The binder covered a largely hydrophobic surface of an SCP2 domain-containing protein from an Acidobacteriota bacterium, running from a stretch near the amino terminus to a neighbouring patch of helices. All structures and binding effects described here were computed, not measured.

The target sequence was: MNPTAANVQGNADLAFPSFSKRAARRMIQRAFVLAGRDRNVRQHTRSARIATLWVLEDWEFDWTVILDRGRVSIERRPVKRPDLTLTWPSAAGFFRLIEAGGDAEAEIKREGDPAAWAKARPLLHAFCTCLRQVLADPVDENGVSLV

The starting design, a 94-residue helical minibinder, was: MSREEEVRALGRRADELLAEYAASKLSFRETVARFRDRLRPIIRALFMREIYSGGDPAVEAEVEREFRRLKRRYYRFVRRLQRRARRLQRRARQ

The predicted pose of the binder on its target:
Amino acid sequence: MNPTAANVQGNADLAFPSFSKRAARRMIQRAFVLAGRDRNVRQHTRSARIATLWVLEDWEFDWTVILDRGRVSIERRPVKRPDLTLTWPSAAGFFRLIEAGGDAEAEIKREGDPAAWAKARPLLHAFCTCLRQVLADPVDENGVSLV
Amino acid sequence: MSREEEVRALGRRADELLAEYAASKLSFRETVARFRDRLRPIIRALFMREIYSGGDPAVEAEVEREFRRLKRRYYRFVRRLQRRARRLQRRARQ
């Protein structure tokens, strides 16, 4: 890029803050990363080896989140047989609960192993907290805007 | 207040913010950075109004109109600031 003739619309530092489903997907993924660093989540998942599938149904978004001995990771491809599937039927309901500071458990459909749910539950709570923070300040690890 | 009116009110808040930064005496980069930071929650609120509409076509249309309008004004404003900064830099060298 020529530094003396930079294109305003092509420069991320100057770009209009565009919120979209794609940006929301990035913000949700960022929230999982942050939630995985939570001390309580790490303590409760120290003995876990479970694959979870998290679904935002009406937007057709999903994330495969692996809980492995205190580590949380996100896989590119859906796991074929997850130990637990957590589904929100509605994006509107999901974001309303997140913004209200509430617990998203009330509107979530849970399918799978009850023992896997017991291990994943702290991650859900940390995720909700982290997502509220990311929605307020949507940046990645390098401070680059996610919107 | 109707949901469409709430969308338009958010657009007006963005217009007021733009007017505030139009009078900025800060550098080009500082002005844009601060304006973007303060604009972001307003644009997020517009996005949330669209989400909460539950697919209401009138609300979706109003949000889309405001996004397009504000985006156009934003880039016009940023380009104007950039031209001013270049003129001031040139005069300072003379």

The binder's second helix ran across the target's Leu14, Phe16, Pro17 and Phe19 and ended against Trp59, Ala92 and Phe95. Its third helix lay over the target's Val8, Gln9 and Leu14 to Phe16. Each variant carried mutations in the binder and was compared with the template, the best design up to that point.

The variant with R36F and F47Y ranked far worse than the starting design, and no reliable complex was predicted. Arg36 had lain against the target's Asp13 and Leu14 and hydrogen-bonded to the backbone of Ala15, a bond that a phenylalanine side chain cannot make. Phe47 had rested on the target's Phe19 and Ser20, where tyrosine would have to accommodate an extra hydroxyl. Either mutation could have been responsible.

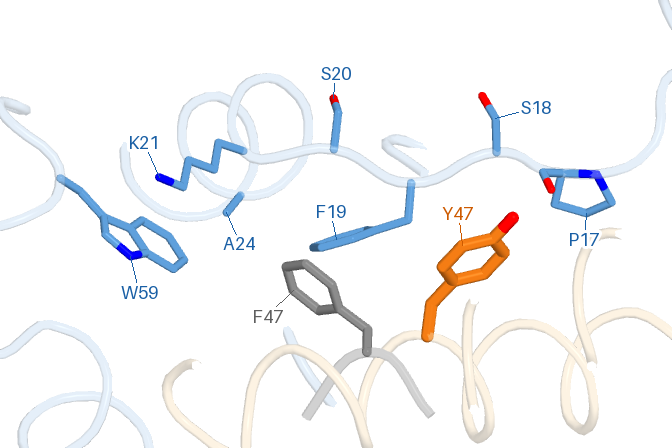
F47Y near the target's Phe19 and Ser20, with the old side chain gray, the new one orange and target residues blue. Throughout, dashed lines are the polar contacts of just the one model drawn; the discussion ignores those that don't recur across predictions.

M48I with Y52W also ranked far worse, leaving the binder's placement uncertain. Met48 had reached the target's Phe95, Glu99 and Leu135, while Tyr52 lay against Phe95 and Arg96. The shorter, branched isoleucine may have lacked methionine's flexible reach, or tryptophan may have been too bulky for the site.

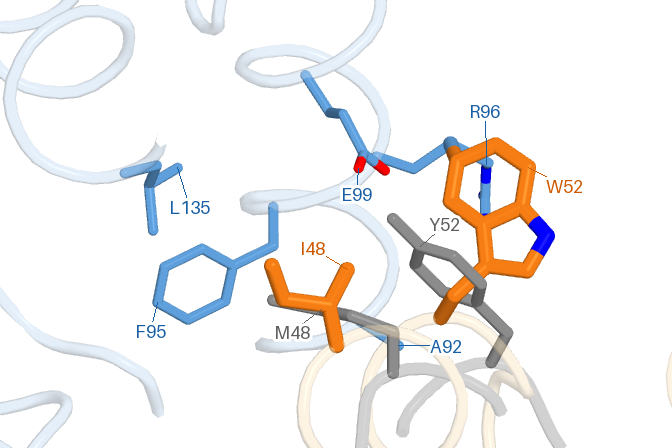
M48I and Y52W beside the target's Phe95, Arg96, Glu99 and Leu135.

A19D and F67M together were predicted to bind more tightly, and this variant became the template. Binder position 19, in the first helix, had no persistent contact with the target before or after. Phe67, in the third helix, had grazed the target's Phe16, and Met67 brushed both Phe16 and Phe19. A flexible side chain may have fitted this margin more easily, but such faint contacts explained little, and neither mutation was tested alone.

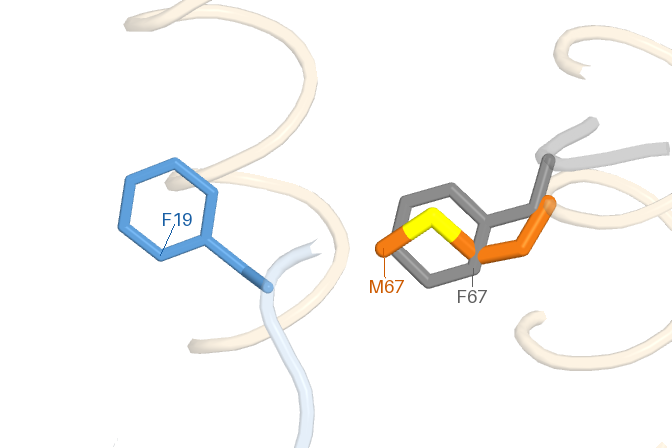
F67M beside the target's Phe19.

Combining K71D with Y74I gave a variant that ranked far worse and had no dependable binding mode. Lys71 had leaned on the target's Phe16, presumably through its hydrocarbon stem, which aspartate largely lacks. Tyr74 had covered the target's Leu14, Ala15 and Phe16 and hydrogen-bonded to the Leu14 backbone. Isoleucine offered neither the broad ring nor the hydroxyl.

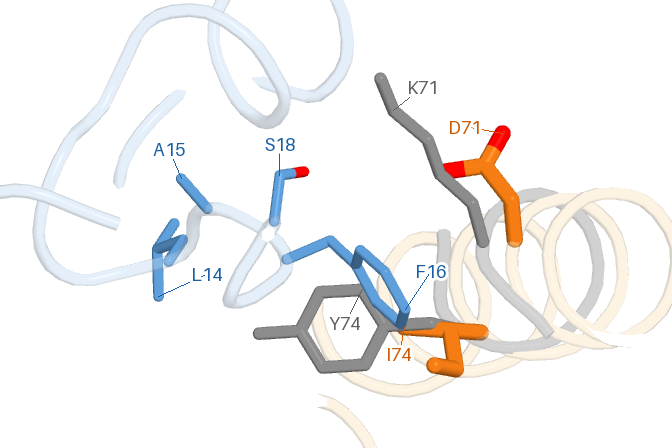
K71D and Y74I laid onto the template's pose, near the target's Leu14, Ala15 and Phe16.

Q89Y left the ranking essentially unchanged and was not carried forward. Gln89, near the end of the third helix, had made no lasting contact, whereas tyrosine met the target's Asn2 and Pro3. The binder's Gln82 also gained a hydrogen bond to the backbone of the target's Ala6, and the binder's Arg86 reached Thr4. Chain ends are often mobile, which may be why holding this one brought no predicted benefit.

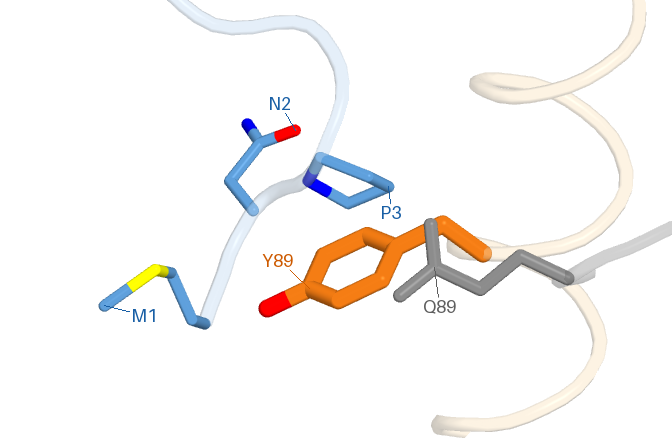
Q89Y beside the target's Met1, Asn2 and Pro3.

The R40E and I51M variant ranked far worse, with no credible placement on the target. Arg40 had stretched across the target's Pro17, Phe19 and Pro138, and glutamate both shortened the side chain and reversed its charge near the target's acidic Asp137. Ile51 had sat against the target's Trp59, Ala92 and Phe95, where methionine kept the hydrophobic character but changed the shape. The charge reversal was a plausible cause, although it was not isolated.

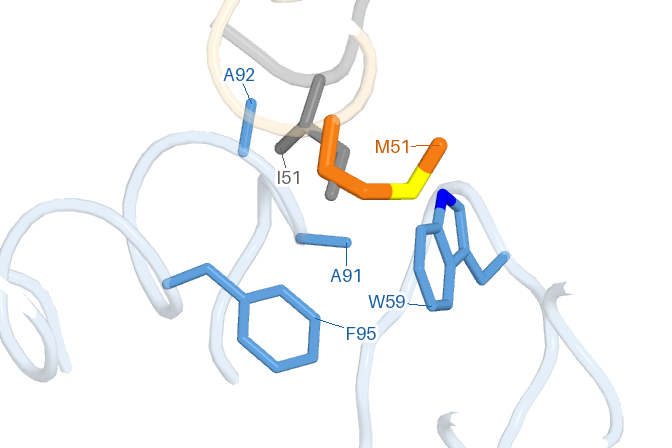
I51M among the target's Trp59, Ala91, Ala92 and Phe95.

F47H paired with Y75F likewise ranked far worse and yielded no trustworthy complex. In the template, Phe47 contacted the target's Phe19, Ser20 and Ala24, and histidine put a smaller, more polar ring on this mostly nonpolar surface. Tyr75 had touched the target's Val8, Gln9, Ala15 and Phe16, and phenylalanine removed the hydroxyl available for its hydrogen bond to the Phe16 backbone. This variant alone could not distinguish the two effects.

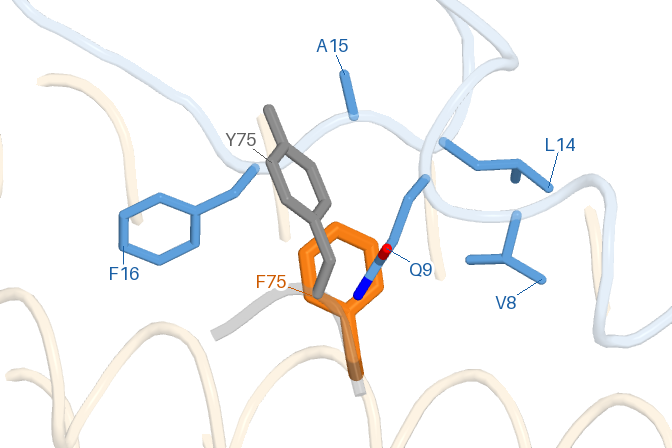
Y75F near the target's Val8, Gln9, Ala15 and Phe16.

With K71V and Y74I, the design ranked far worse and its position could not be predicted with confidence. Valine avoided the negative charge of the earlier Asp71, yet was still much shorter than the lysine that had reached the target's Phe16. Both variants lost Tyr74 and its hydrogen bond to the target's Leu14, making Y74I the common suspect. However, both also lost Lys71, and valine and isoleucine are less favorable in helices.

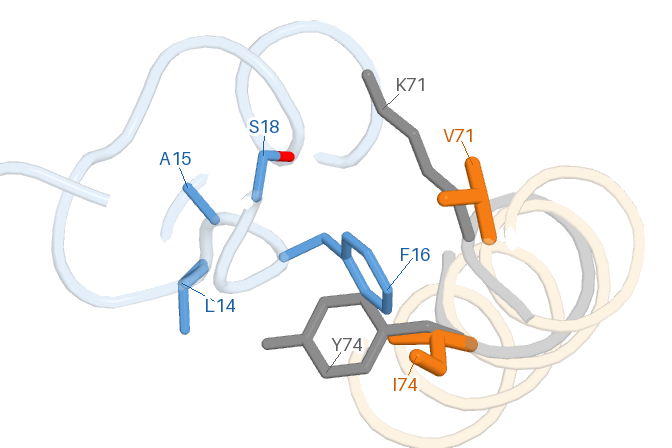
K71V and Y74I superimposed on the template's pose, near the target's Leu14, Ala15 and Phe16.

R29Q together with I43K ranked far worse, again without a well-defined complex. Arg29 had only skimmed the target's Asp13, whereas Ile43 had nestled against Phe16, Pro17 and Phe19. Placing a charged lysine among these nonpolar rings seemed the likelier cause, though a contribution from the lost arginine could not be excluded.

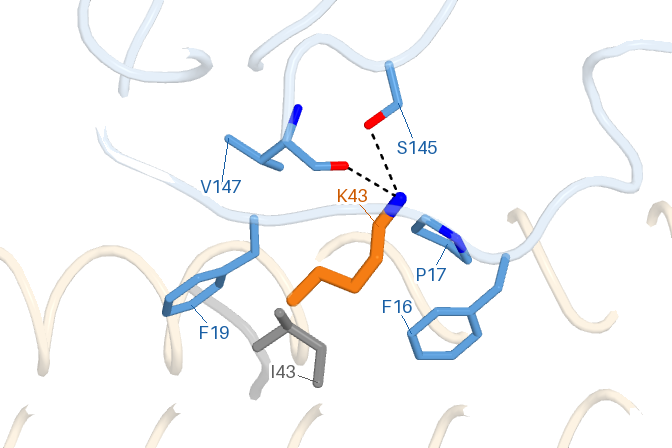
I43K among the target's Phe16, Pro17 and Phe19.

F47L on its own ranked far worse, and no convincing binding mode remained. Leucine preserved hydrophobicity but removed the flat ring that had met the target's Phe19, Ser20 and Ala24. As the variants containing tyrosine or histidine here had also fared badly, the site appeared to need the particular size, shape and nonpolar character of phenylalanine.

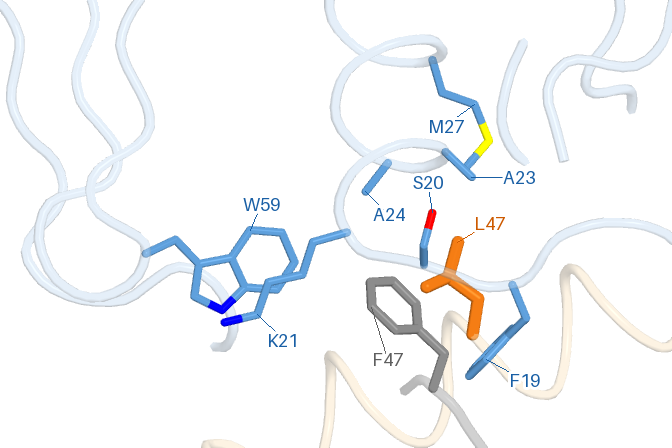
F47L near the target's Phe19, Ser20 and Ala24.

The L70Y variant ranked about level with the template, which was retained. Tyrosine rested against the target's Phe16, as leucine had. Elsewhere, the binder's Arg40 and Met48 lost contact with the target's Pro17 and Leu135, respectively, and the binder's Tyr52 lost a hydrogen bond to Glu99. The larger ring found no new partner and gave no net advantage.

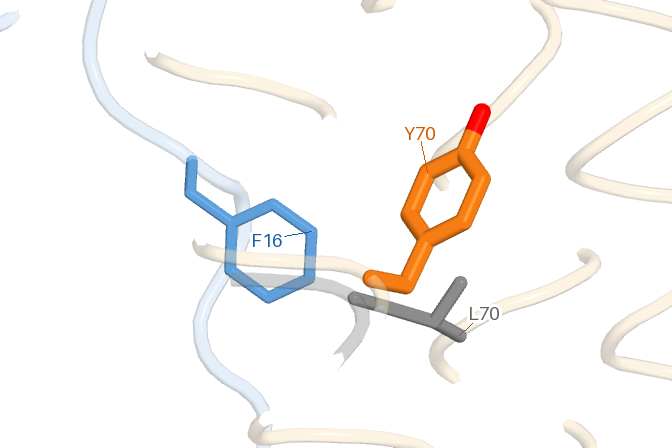
L70Y beside the target's Phe16.

Y75D was predicted to bind more tightly and became the new template. Aspartate gave up tyrosine's contacts with the target's Val8, Gln9 and Ala15 and its hydrogen bond to the Phe16 backbone, keeping only a glancing contact with Phe16. The binder's Arg40 also lost contact with the target's Pro17. These losses did not explain the improvement. They did show that Tyr75 was dispensable in the models, pointing to F47H as the likelier problem in its earlier pairing with Y75F.

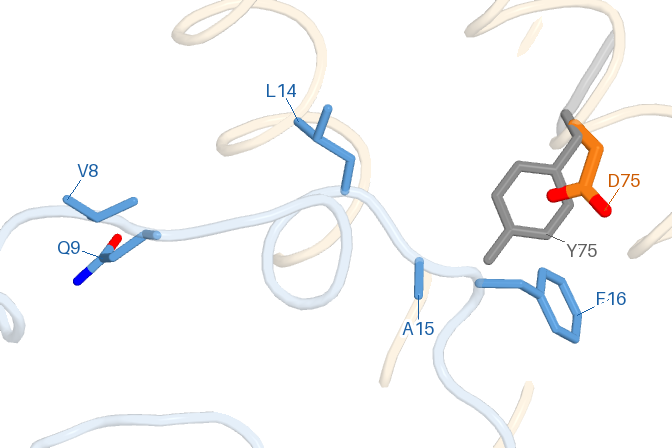
Y75D near the target's Val8, Gln9, Ala15 and Phe16.

Introducing I51V and Y52L produced a variant that ranked better still, and both mutations were carried forward. Valine kept isoleucine's contacts with the target's Trp59, Ala91 and Phe95 but released Ala92. Leucine picked up Ala92 and remained against Phe95 and Arg96, while giving up tyrosine's hydrogen bond to Glu99. Two smaller aliphatic side chains may have fitted this helical patch more comfortably, consistent with the poor showing of variants containing Met51 or Trp52, but the gain belonged to the pair.

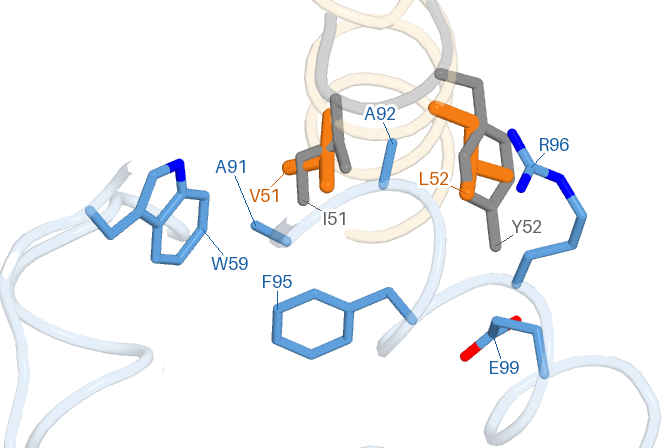
I51V and Y52L against the target's Trp59, Ala91, Ala92, Phe95 and Arg96.

L39Y with R44H ranked far worse, and the binder shifted on the target. Leu39 had fitted against the target's Phe16 and Pro17, but the bulkier tyrosine only grazed Phe16. His44 kept the target's Phe19 and met Val147, yet lacked arginine's contact with Leu135 and hydrogen bond to its backbone. The binder's Arg36 lost its bond to the target's Ala15, and Arg40 came away from Phe19 and Pro138. New contacts, including the binder's Phe35 with the target's Leu14, apparently did not compensate.

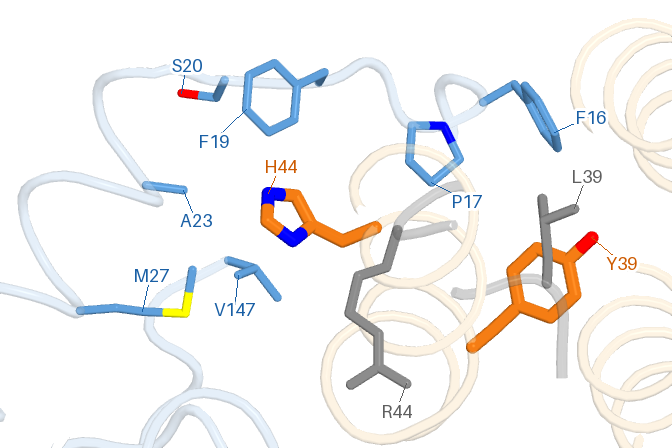
L39Y and R44H near the target's Phe16, Pro17, Phe19 and Val147.

L70F was predicted to bind more weakly, although phenylalanine kept leucine's contact with the target's Phe16. The binder's Val32 and Met67 gained contacts with the target's Asp13 and Phe16, respectively, while Val51 lost Ala91. These changes offered no clear explanation, and bulk alone was an unconvincing one, since tyrosine had been neutral in an earlier template.

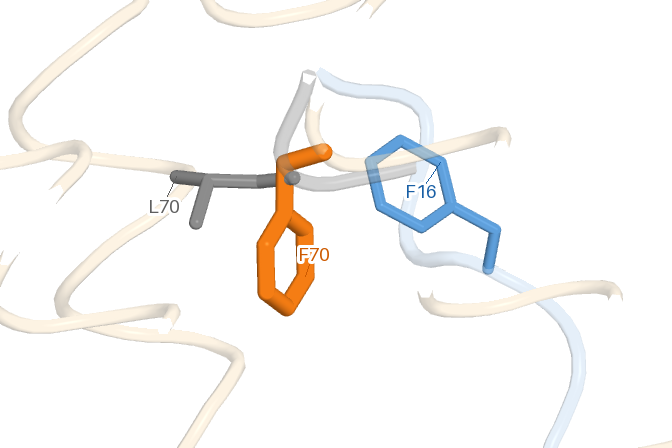
L70F beside the target's Phe16.

R40H combined with L70F also ranked worse. In this template, Arg40 touched the target's Pro17, Phe19 and Pro138 and formed a salt bridge with Asp137. The shorter, mostly uncharged histidine kept only Pro17, while Phe70 stayed against the target's Phe16. The binder's Arg36 lost its bond to the target's Ala15 and Leu39 lost Pro17, although Gln82 gained a hydrogen bond to Asn11. Because L70F was unfavorable alone, the cost of R40H remained uncertain.

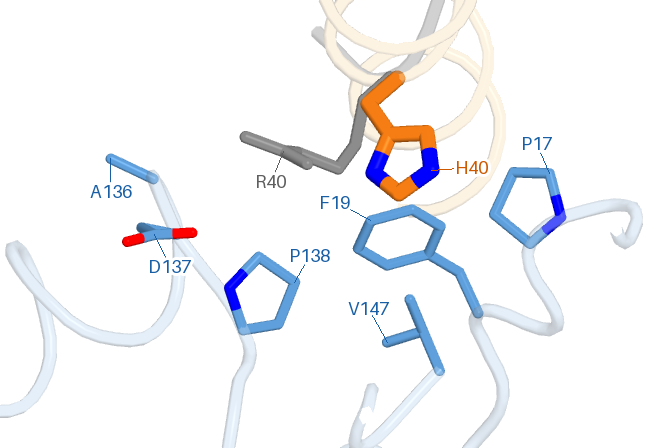
R40H near the target's Pro17, Phe19, Asp137 and Pro138.

The best design overall carried A19D, I51V, Y52L, F67M and Y75D. It ranked far better than the starting design and had a confidently predicted interface.

Its sequence was: MSREEEVRALGRRADELLDEYAASKLSFRETVARFRDRLRPIIRALFMREVLSGGDPAVEAEVEREMRRLKRRYDRFVRRLQRRARRLQRRARQ

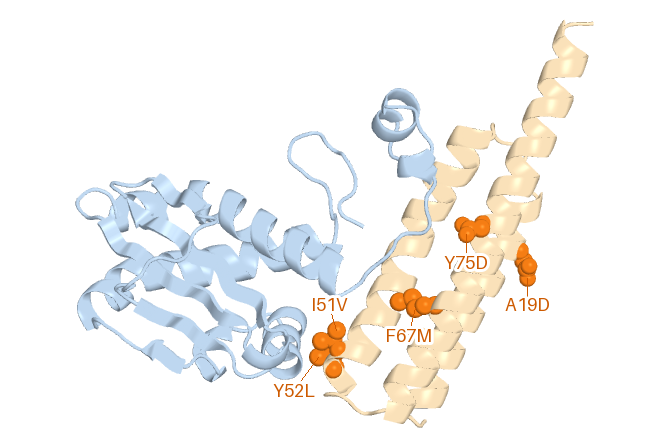
The final complex, with the target pale blue, the binder pale orange and side chains that differ from the start as orange spheres.

The predictions favored a binder that enclosed the target's Leu14, Phe16, Pro17 and Phe19 with well-fitted nonpolar side chains: Phe28, Val32, Leu39, Ile43, Leu70 and, with the most direct evidence, Phe47. Long or hydrogen-bonding binder residues bordered this core, with Arg36, Arg44 and Tyr74 bonding to the target's backbone, Arg40 pairing with the target's Asp137, and Lys71 lying against its Phe16. The helical patch around the target's Trp59 and Phe95 suited the binder's flexible Met48 and compact Val51 and Leu52, while binder position 75 did better with aspartate than tyrosine.

The models argued against replacing the binder's Phe47 or putting phenylalanine at position 70. On the less direct evidence of paired mutations, they also disfavored charge at binder position 43, bulky rings at 39 and 52, and loss of the bordering arginines, Lys71 or Tyr74. Extra contacts with the target's amino-terminal tip brought no predicted gain.